# Editing a minibinder against a mycobacterial transposase protein

The surface this binder covers is mostly helical. A patch of alanines and an isoleucine lies in the middle, surrounded by glutamates, glutamines, aspartates and arginines, with a phenylalanine-bearing loop to one side. It belongs to a Mycobacterium protein annotated as a transposase putative helix-turn-helix domain-containing protein, and the sequence here may be just one domain.

Target sequence: MFRLRPTARQHVALAACVDSHRELYNAALQERRDAWAHSKTGINYGDQSAQLSEIRSMRPDQAQWSFSSQQAALRRLNKAFAGFFRRVKAGRTPGYPRFKGKARFDSVQWPKDGDGARWLPDQRRVYLQGIGQVKVHLHRQVQGRVKTIQV

Starting binder, 76 residues: DEDYENYSKSQLETLSIMLRRRLKKLEKVFKNKNVDKKKIKKLFKDLYKVIESYKDTPIGKEALKRIKEALKIIDQ

Predicted starting complex, target first:
């Protein structure tokens, strides 16, 4: 476990990163809601993940961040819908998954070391694509290989 | 309810890209000689309704134009 110690510039970049991932999450949520509302069509993670390359090619403000962290945001949405559908199948009347404001979307996950995020133990820093090398405060010495970074 | 209130212009642009990709897939199916015209017409109409909310984006405007053209061909 460790805590990030970003500079002021890095803090601004991290906020922009979180906002961009929240934008992607909310756009993907709207896509699923519209498809269901108009035609009862279910859109799944595979459909939405397949769009990511085209979104990045047309939106530089999305392309600057890690690809795998964006996939993780789409998986987070998929989990929310999986939970919703389980409750519907159980005969419940759950609310539809909600759009996320800043208070409800405040973290980004990098699920794969070396894809947009890299742990630099000798320097006590983590590299994040689009942000830079961020100082970390280690609670204890890390053993083994870091697999997932979450901010 | 403020969490639901506004999509930024950039969020709407991202969504319009997603919807354009759905249109491209539908156009591919439409070019197939064995397509069910009644079914494909409904799919174009459904997508039109969704994309209409994003008509102020360049991608949305072009997508609506292409759907209108496809529907004219189907109705011939």
């Amino acid at each position: 476990m460790f805590r990030l110690r970003p500079t002021a510039r890095q803090h601004v970049a991290l906020a922009a990163c979180v906002d961009s991932h929240r934008e992607l999450y909310n756009a993907a949520l709207q896509e699923r809601r519209d498809a269901w509302a108009h035609s009862k069509t279910g859109i799944n993670y595979g459909d939405q993940s397949a769009q990511l390359s085209e979104i990045r090619s047309m939106r530089p403000d999305q392309a600057q961040w890690s690809f795998s962290s964006q996939q993780a945001a789409l998986r987070r949405l998929n989990k929310a819908f999986a939970g919703f559908f389980r409750r519907v199948k159980a005969g419940r009347t759950p609310g539809y998954p909600r759009f996320k404001g800043k208070a409800r979307f405040d973290s980004v996950q990098w699920p794969k070391d070396g894809d947009g995020a890299r742990w630099l133990p000798d320097q006590r820093r983590v590299y994040l694509q689009g942000i830079g090398q961020v100082k970390v405060h280690l609670h204890r010495q890390v053993q083994g290989r870091v697999k997932t970074i979450q901010v | 309810d403020e969490d639901y209130e506004n999509y930024s212009k950039s969020q709407l642009e991202t969504l319009s890209i997603m919807l354009r990709r759905r249109l491209k897939k539908l156009e591919k199916v439409f070019k197939n000689k064995n397509v069910d015209k009644k079914k494909i017409k409904k799919l174009f109409k459904d997508l039109y309704k969704v994309i209409e909310s994003y008509k102020d984006t360049p991608i949305g405007k072009e997508a609506l134009k292409r759907i209108k053209e496809a529907l004219k061909i189907i109705d011939q």

All structures, gains, losses and ties below are computational estimates, not measurements.

The binder's first helix supplies most of the interface, helped by its N-terminal loop and second helix. Each step makes one edit to the running best, and only an edit that improves the prediction is carried forward.

## Step 1: D3E

Binder Asp3, in the N-terminal loop, forms a salt bridge with target Arg104. The predicted effect of D3E on binding is neutral, so aspartate stays. Glu3 keeps the charge but finds no lasting partner, which suggests that this salt bridge contributes little.

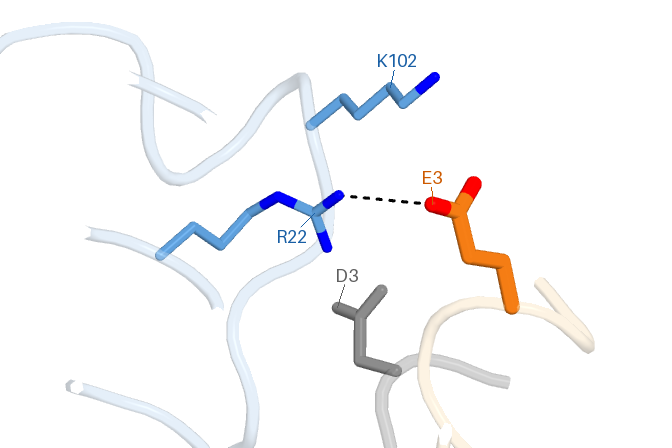
D3E near target Arg22 and Lys102, with the old binder laid onto the new pose, the old side chain in gray, the new one in orange and target residues in blue. These views use one predicted model apiece and draw its polar contacts as dashes; some don't hold up in repeat predictions, and the text doesn't count them.

## Step 2: V50K

Val50, on the binder's second helix, rests against target Asp34 and His38. With V50K, the binder is expected to bind less tightly. The variant cannot be placed reliably on the target. A lysine might seem a natural partner for Asp34, but it may be too long and too costly to desolvate in a spot that holds a compact valine.

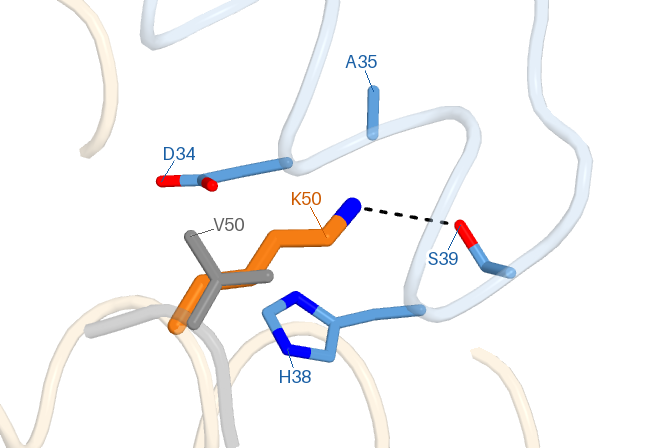
V50K beside target Asp34, Ala35, His38 and Ser39.

## Step 3: Y7M

Binder Tyr7, in the loop before the first helix, hydrogen-bonds to target Gln30 and lies against both Gln30 and Phe99. In silico, the Y7M variant's affinity improves greatly over the running best, and the edit is carried forward.

Met7 keeps only the packing against Gln30. Elsewhere, binder Ser10 gains a hydrogen bond to target Arg59 and binder Lys49 meets target His38, while binder Thr14 loses its hydrogen bond to target Glu23. A flexible side chain may let the binder settle better than the rigid ring does, though these contacts hardly explain so large a gain.

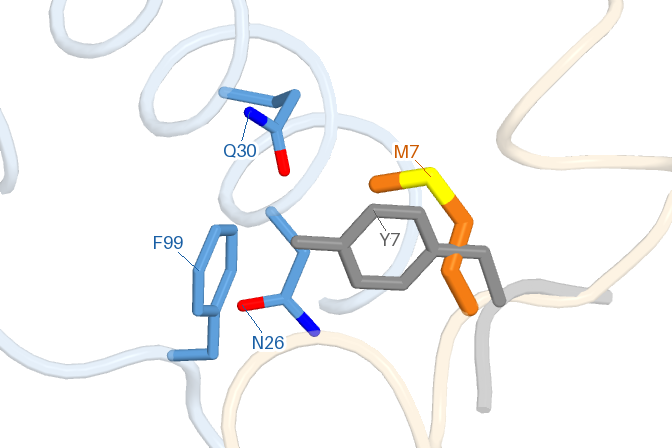
Y7M with target Asn26, Gln30 and Phe99.

## Step 4: L15V

Leu15, on the binder's first helix, lies across target Gln30 and Glu31. Set against the running best, L15V is predicted to bind worse. Val15 touches target Ala27 and Gln30. Farther along, binder Arg21 loses its hydrogen bond to the backbone of target Ala50, and binder Arg22 leaves target Ile43. Those indirect losses may matter more than the local change.

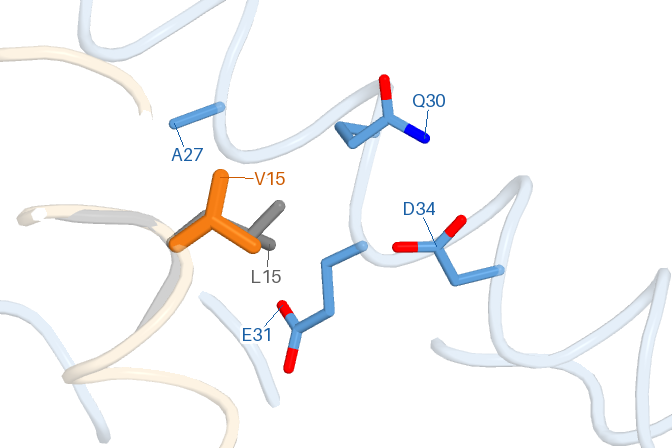
L15V among target Ala27, Gln30, Glu31 and Asp34.

## Step 5: R22M

The binder's Arg22, on the first helix, leans on target Ile43. R22M probably leaves the binder holding the target far less tightly, going by the prediction. No dependable bound arrangement emerges. Methionine could in principle pack against isoleucine, so arginine's charge or reach may be what counts on this acidic surface.

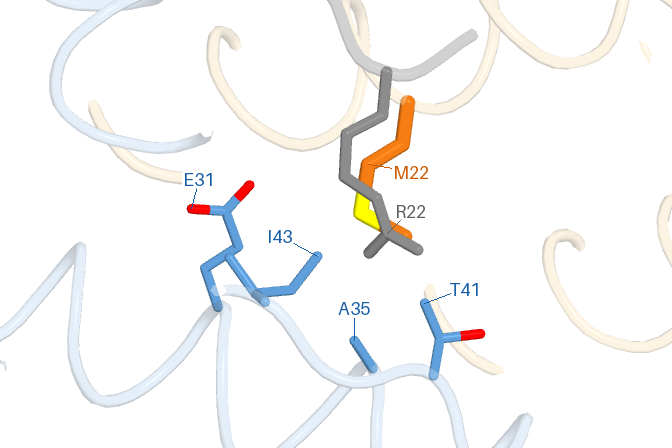
R22M near target Glu31, Ala35, Thr41 and Ile43.

## Step 6: Y4F

The binder's loop residue Tyr4 touches target Phe99 in the starting design but has no stable partner in the running best. The computed effect of Y4F, which removes its hydroxyl, is negative. Phe4 has no stable partner either, so the contacts do not explain the loss.

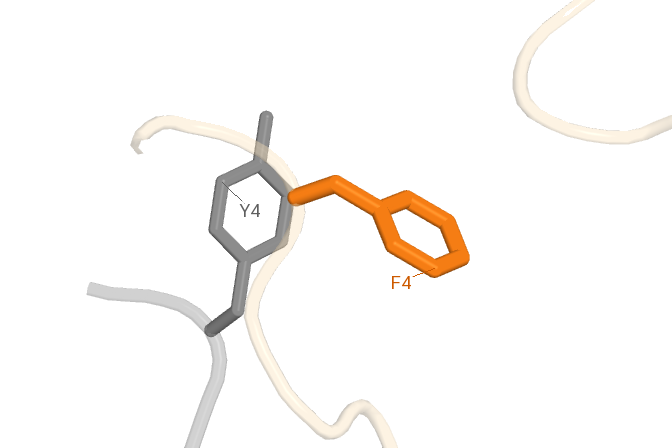
Y4F, with the old binder laid onto the new pose and no target residue near enough to draw.

## Step 7: Q11Y

Binder Gln11, early in the first helix, sits against target Glu23 and Asn26. With Q11Y, the binder is expected to bind much less tightly.

Tyr11 keeps both neighbors and adds target Ala27. Binder Met7 reaches target Phe99 and binder Thr14 regains its bond to Glu23, but binder Ser10 loses a hydrogen bond to target Arg59. The bulky ring may shift this end of the helix unfavorably, despite the added contacts.

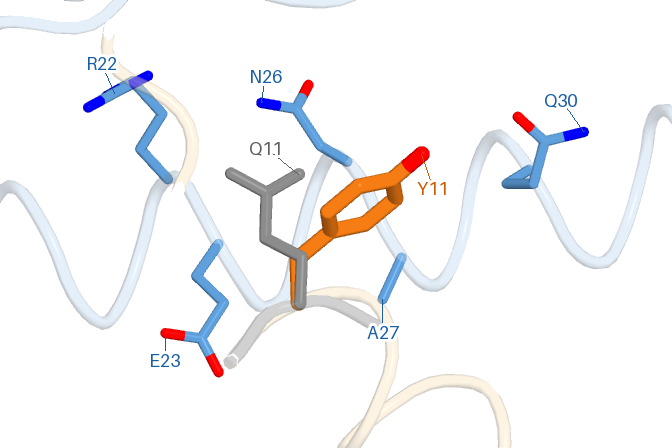
Q11Y with target Arg22, Glu23, Asn26, Ala27 and Gln30.

## Step 8: I17F

Ile17, midway along the binder's first helix, nestles among target Glu54, Ile55, Met58 and Arg59. The I17F variant's modelled affinity declines relative to the running best.

Phe17 reaches only Met58 and Arg59. Binder Arg20 and Lys49 lose their packing against target Met58 and His38 respectively, although binder Lys25 gains a salt bridge to target Asp47. The ring likely fits this recess less well than isoleucine does.

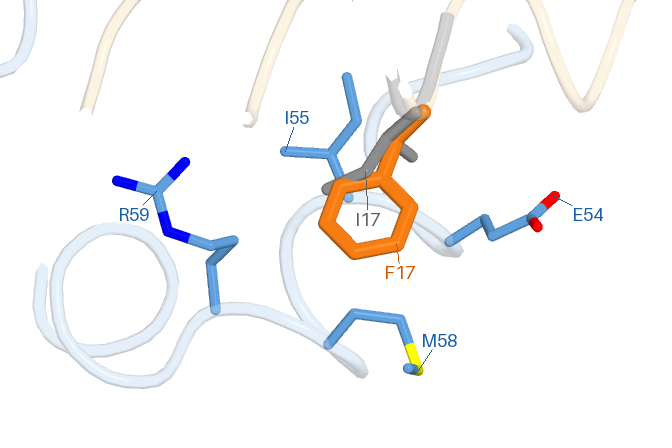
I17F against target Glu54, Ile55, Met58 and Arg59.

## Step 9: R22S

This edit swaps binder Arg22, the neighbor of target Ile43, for a small polar residue. Compared with the running best, R22S comes out far worse in predicted binding. Ser22 only grazes target Glu31, and binder Asp1 picks up a distant contact with target Arg104. Serine and methionine both lack arginine's long, positively charged side chain, a plausible common cause of the two losses.

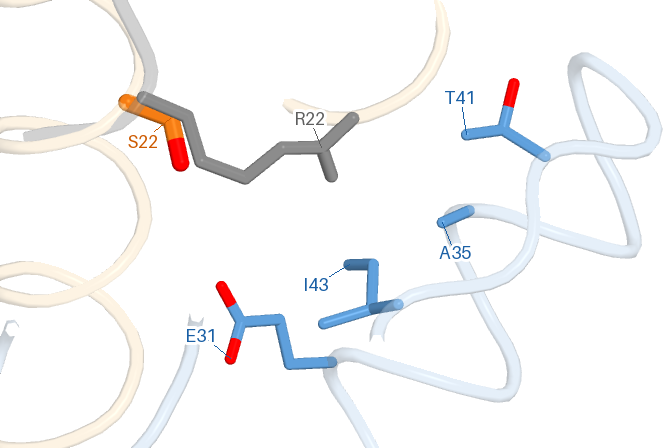
R22S near target Glu31, Ala35, Thr41 and Ile43.

## Step 10: M18G

Binder Met18 extends from the first helix into the center of the site, among target Ala27, Ala28, Glu31, Gln51 and Ile55. M18G is predicted to leave the binder with a far weaker hold.

Gly18 offers just a backbone hydrogen bond to Gln51. Nearby contacts reshuffle: binder Leu19 and Arg22 engage Glu31, while binder Arg21 loses its salt bridge to target Glu54. Glycine presumably leaves the nonpolar patch unfilled, and it also tends to destabilize helices.

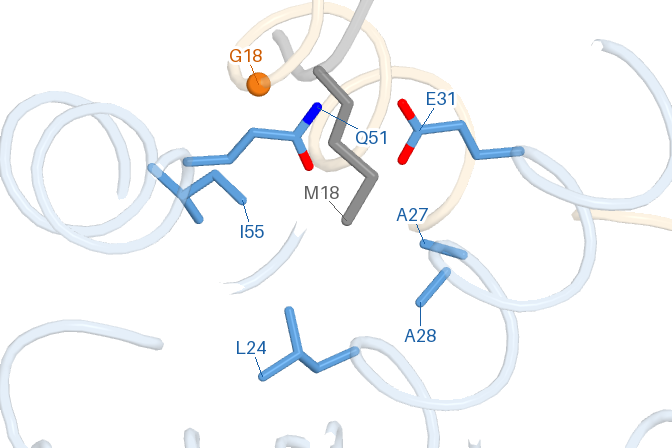
M18G amid target Leu24, Ala27, Ala28, Glu31, Gln51 and Ile55.

## Step 11: Y54F

Tyr54, on the binder's second helix, touches target Asp34 and hydrogen-bonds to it. The predicted effect of Y54F on binding is strongly negative. Phe54 makes no persistent contact with the target. Only the hydroxyl has gone, which points to the hydrogen bond as the valuable part.

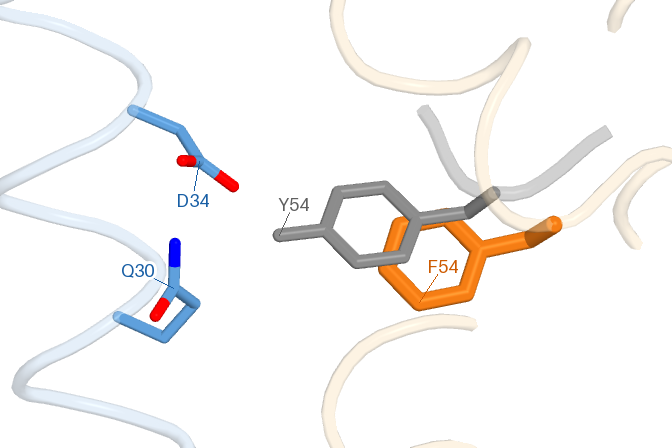
Y54F beside target Gln30 and Asp34.

## Step 12: Y54N

Here binder Tyr54, the partner of target Asp34, becomes a much smaller amide. With Y54N, the binder is expected to bind about as tightly, so tyrosine stays. Asn54 also hydrogen-bonds to Asp34. Taken together, the two variants suggest that this position needs a hydrogen-bond donor and can manage without a ring.

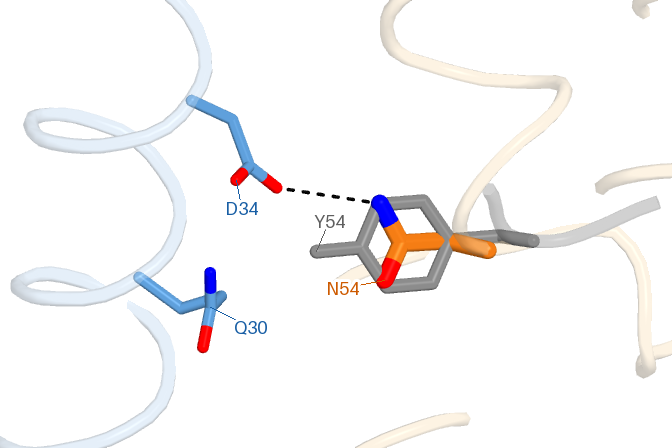
Y54N beside target Gln30 and Asp34.

## Step 13: E13L

Binder Glu13, on the first helix, makes only glancing contact with target Arg59. In silico, the E13L variant's affinity falls far below that of the running best.

Leu13 packs against Arg59 and binder Thr14 bonds to target Glu23, but binder Ser10 loses a hydrogen bond to Arg59. The same exchange of bonds accompanies Q11Y. Removing a negative charge beside the arginine may also hurt, since charges attract without close packing.

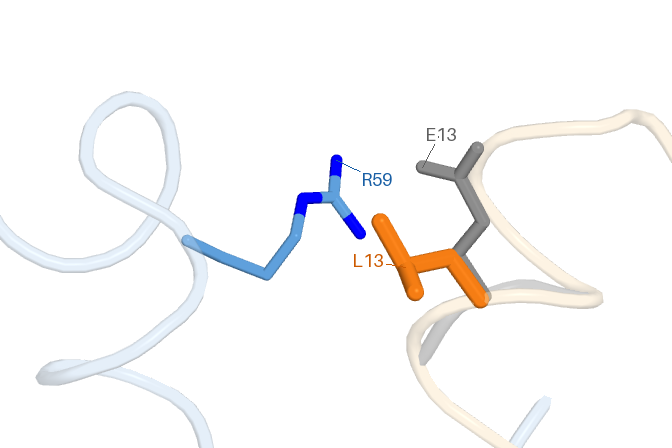
E13L next to target Arg59.

## Step 14: M18K

Lysine is roughly as long as binder Met18, which fills the space around target Ala27, Ala28 and Ile55 and also touches Glu31 and Gln51. Against the running best, M18K is computed to bind far worse. There is no trustworthy pose to inspect. Burying a charge on the nonpolar patch is the likely problem, and with the glycine result it suggests a need for both bulk and hydrophobicity.

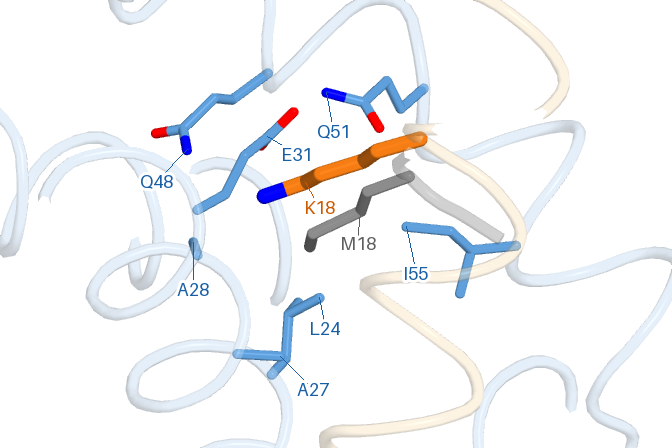
M18K laid onto the earlier design's pose, among target residues including Ala27, Ala28, Glu31, Gln51 and Ile55.

## Step 15: R21H

From the first helix, binder Arg21 contacts three target residues: it hydrogen-bonds to the Ala50 backbone, lies against Gln51 and forms a salt bridge with Glu54. R21H is predicted to leave the binder holding the target more tightly, and the running best becomes Y7M+R21H.

His21 packs against all three, and binder Met18 gains a backbone hydrogen bond to Gln51. The compact ring may seat the helix more snugly, outweighing the lost salt bridge.

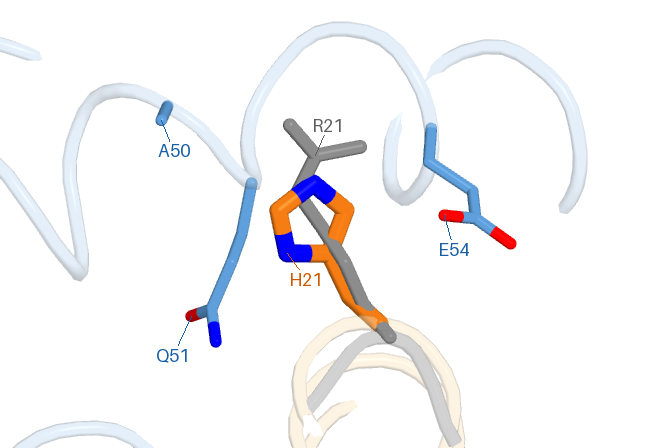
R21H with target Ala50, Gln51 and Glu54.

## Step 16: S10G

Binder Ser10, near the start of the first helix, hydrogen-bonds to target Glu23 and, through a backbone interaction, to target Arg59. The modelled effect of S10G on binding is neutral, and serine is retained. Gly10 preserves only the backbone bond, so the hydroxyl appears dispensable here. That is a reason not to blame earlier losses on Ser10 alone.

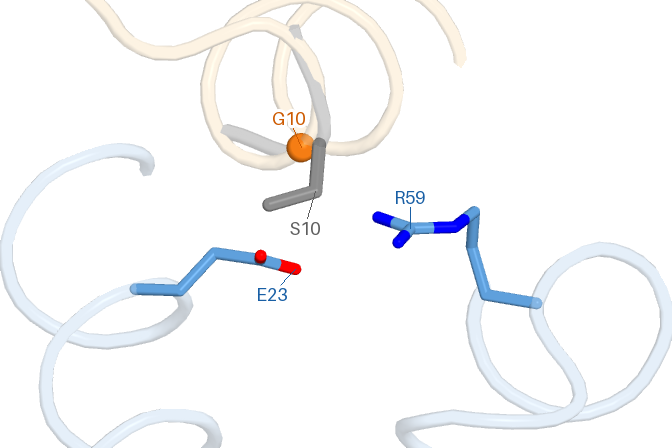
S10G near target Glu23 and Arg59.

## Step 17: L15V with His21 present

Binder Leu15 still lies against target Gln30 and Glu31 in the Y7M+R21H design. With L15V, this binder is expected to bind about as tightly, so leucine stays. Val15 again touches target Ala27 and Gln30, but nothing is lost elsewhere. The difference from step 4 suggests that an edit's cost depends on how the rest of the helix is seated.

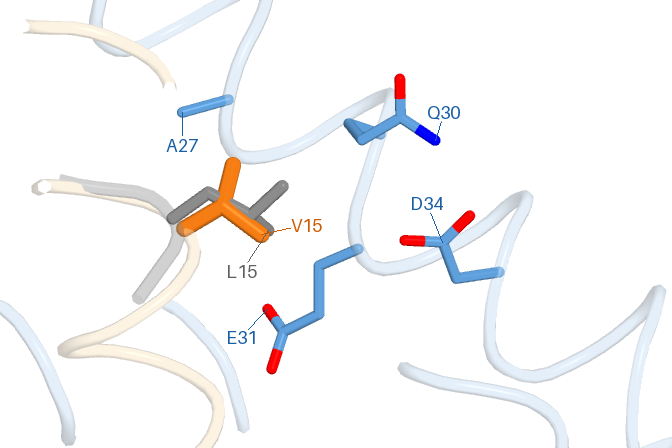
L15V among target Ala27, Gln30, Glu31 and Asp34.

## Step 18: Q11E

Binder Gln11 now touches target Glu23, Asn26 and Ala27. The Q11E variant's computed affinity improves over the running best, and the edit is kept.

Glu11 stays against Glu23 and Asn26, adding a hydrogen bond to Asn26 and a salt bridge to the target's Arg22. Binder His21 also gains a hydrogen bond to the backbone of target Ala50. Glutamate likely helps by keeping glutamine's shape while bringing a charge within reach of the arginine.

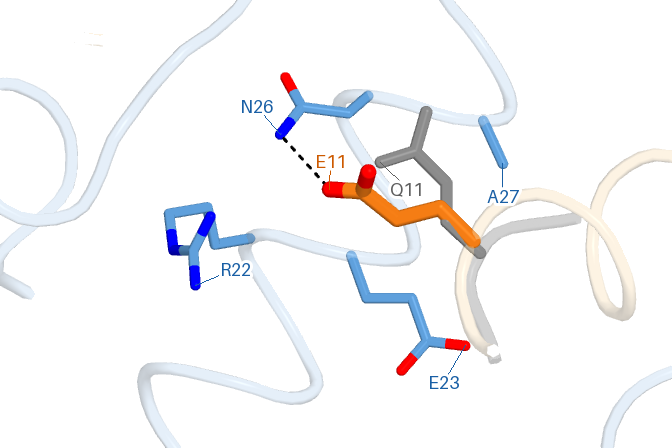
Q11E with target Arg22, Glu23, Asn26 and Ala27.

## Step 19: E11D

This edit takes one methylene out of binder Glu11, which bonds to target Arg22 and Asn26 and rests against Glu23. Relative to the running best, predicted binding for E11D is worse, so glutamate stays. Asp11 loses both bonds and puts its charge close to the negative Glu23. The shorter side chain apparently trades attraction for repulsion.

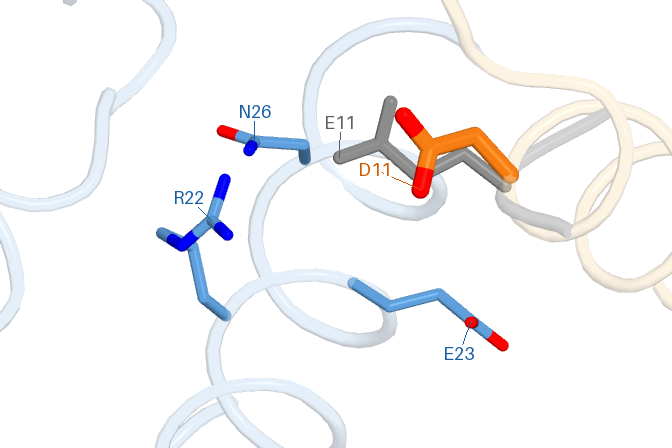
E11D beside target Arg22, Glu23 and Asn26.

## The resulting design

The best design overall is Y7M+Q11E+R21H. It is predicted to bind far better than the starting design, and its interface is modelled with confidence.

Final sequence: DEDYENMSKSELETLSIMLRHRLKKLEKVFKNKNVDKKKIKKLFKDLYKVIESYKDTPIGKEALKRIKEALKIIDQ

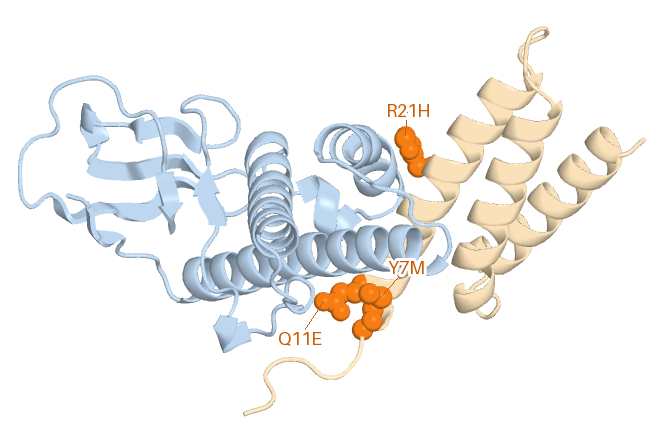
The whole final complex, with the target in pale blue, the binder in pale orange and the side chains changed by Y7M+Q11E+R21H as orange spheres.

## What this target wants from a binder

The predictions favor a helix with well-fitted nonpolar side chains at its center: binder Met18 over target Ala27, Ala28 and Ile55, and binder Ile17 beside target Met58. They prefer methionine to tyrosine at binder position 7, and histidine to arginine at 21.

Around that center, they favor polar groups with suitable charge and reach. Binder Glu11 pairs with target Arg22 and Asn26, and binder Glu13 forms a salt bridge with target Arg59 in the final model. The binder's own Arg22 fares far better than either replacement, despite its modest contact with target Ile43. On the binder's second helix, the preference is for compact Val50 and a hydrogen-bond donor at 54, tyrosine or asparagine, facing target Asp34.

The binder changes that the predictions argue against are emptying position 18, putting lysine at 18 or 50, adding aromatic bulk at 11 or 17, shortening the acid at 11, removing the charge at 13 or 22, and replacing Tyr4 or Tyr54 with phenylalanine. Glutamate at 3 and glycine at 10 are tolerated without gain, as is valine at 15 once His21 is in place.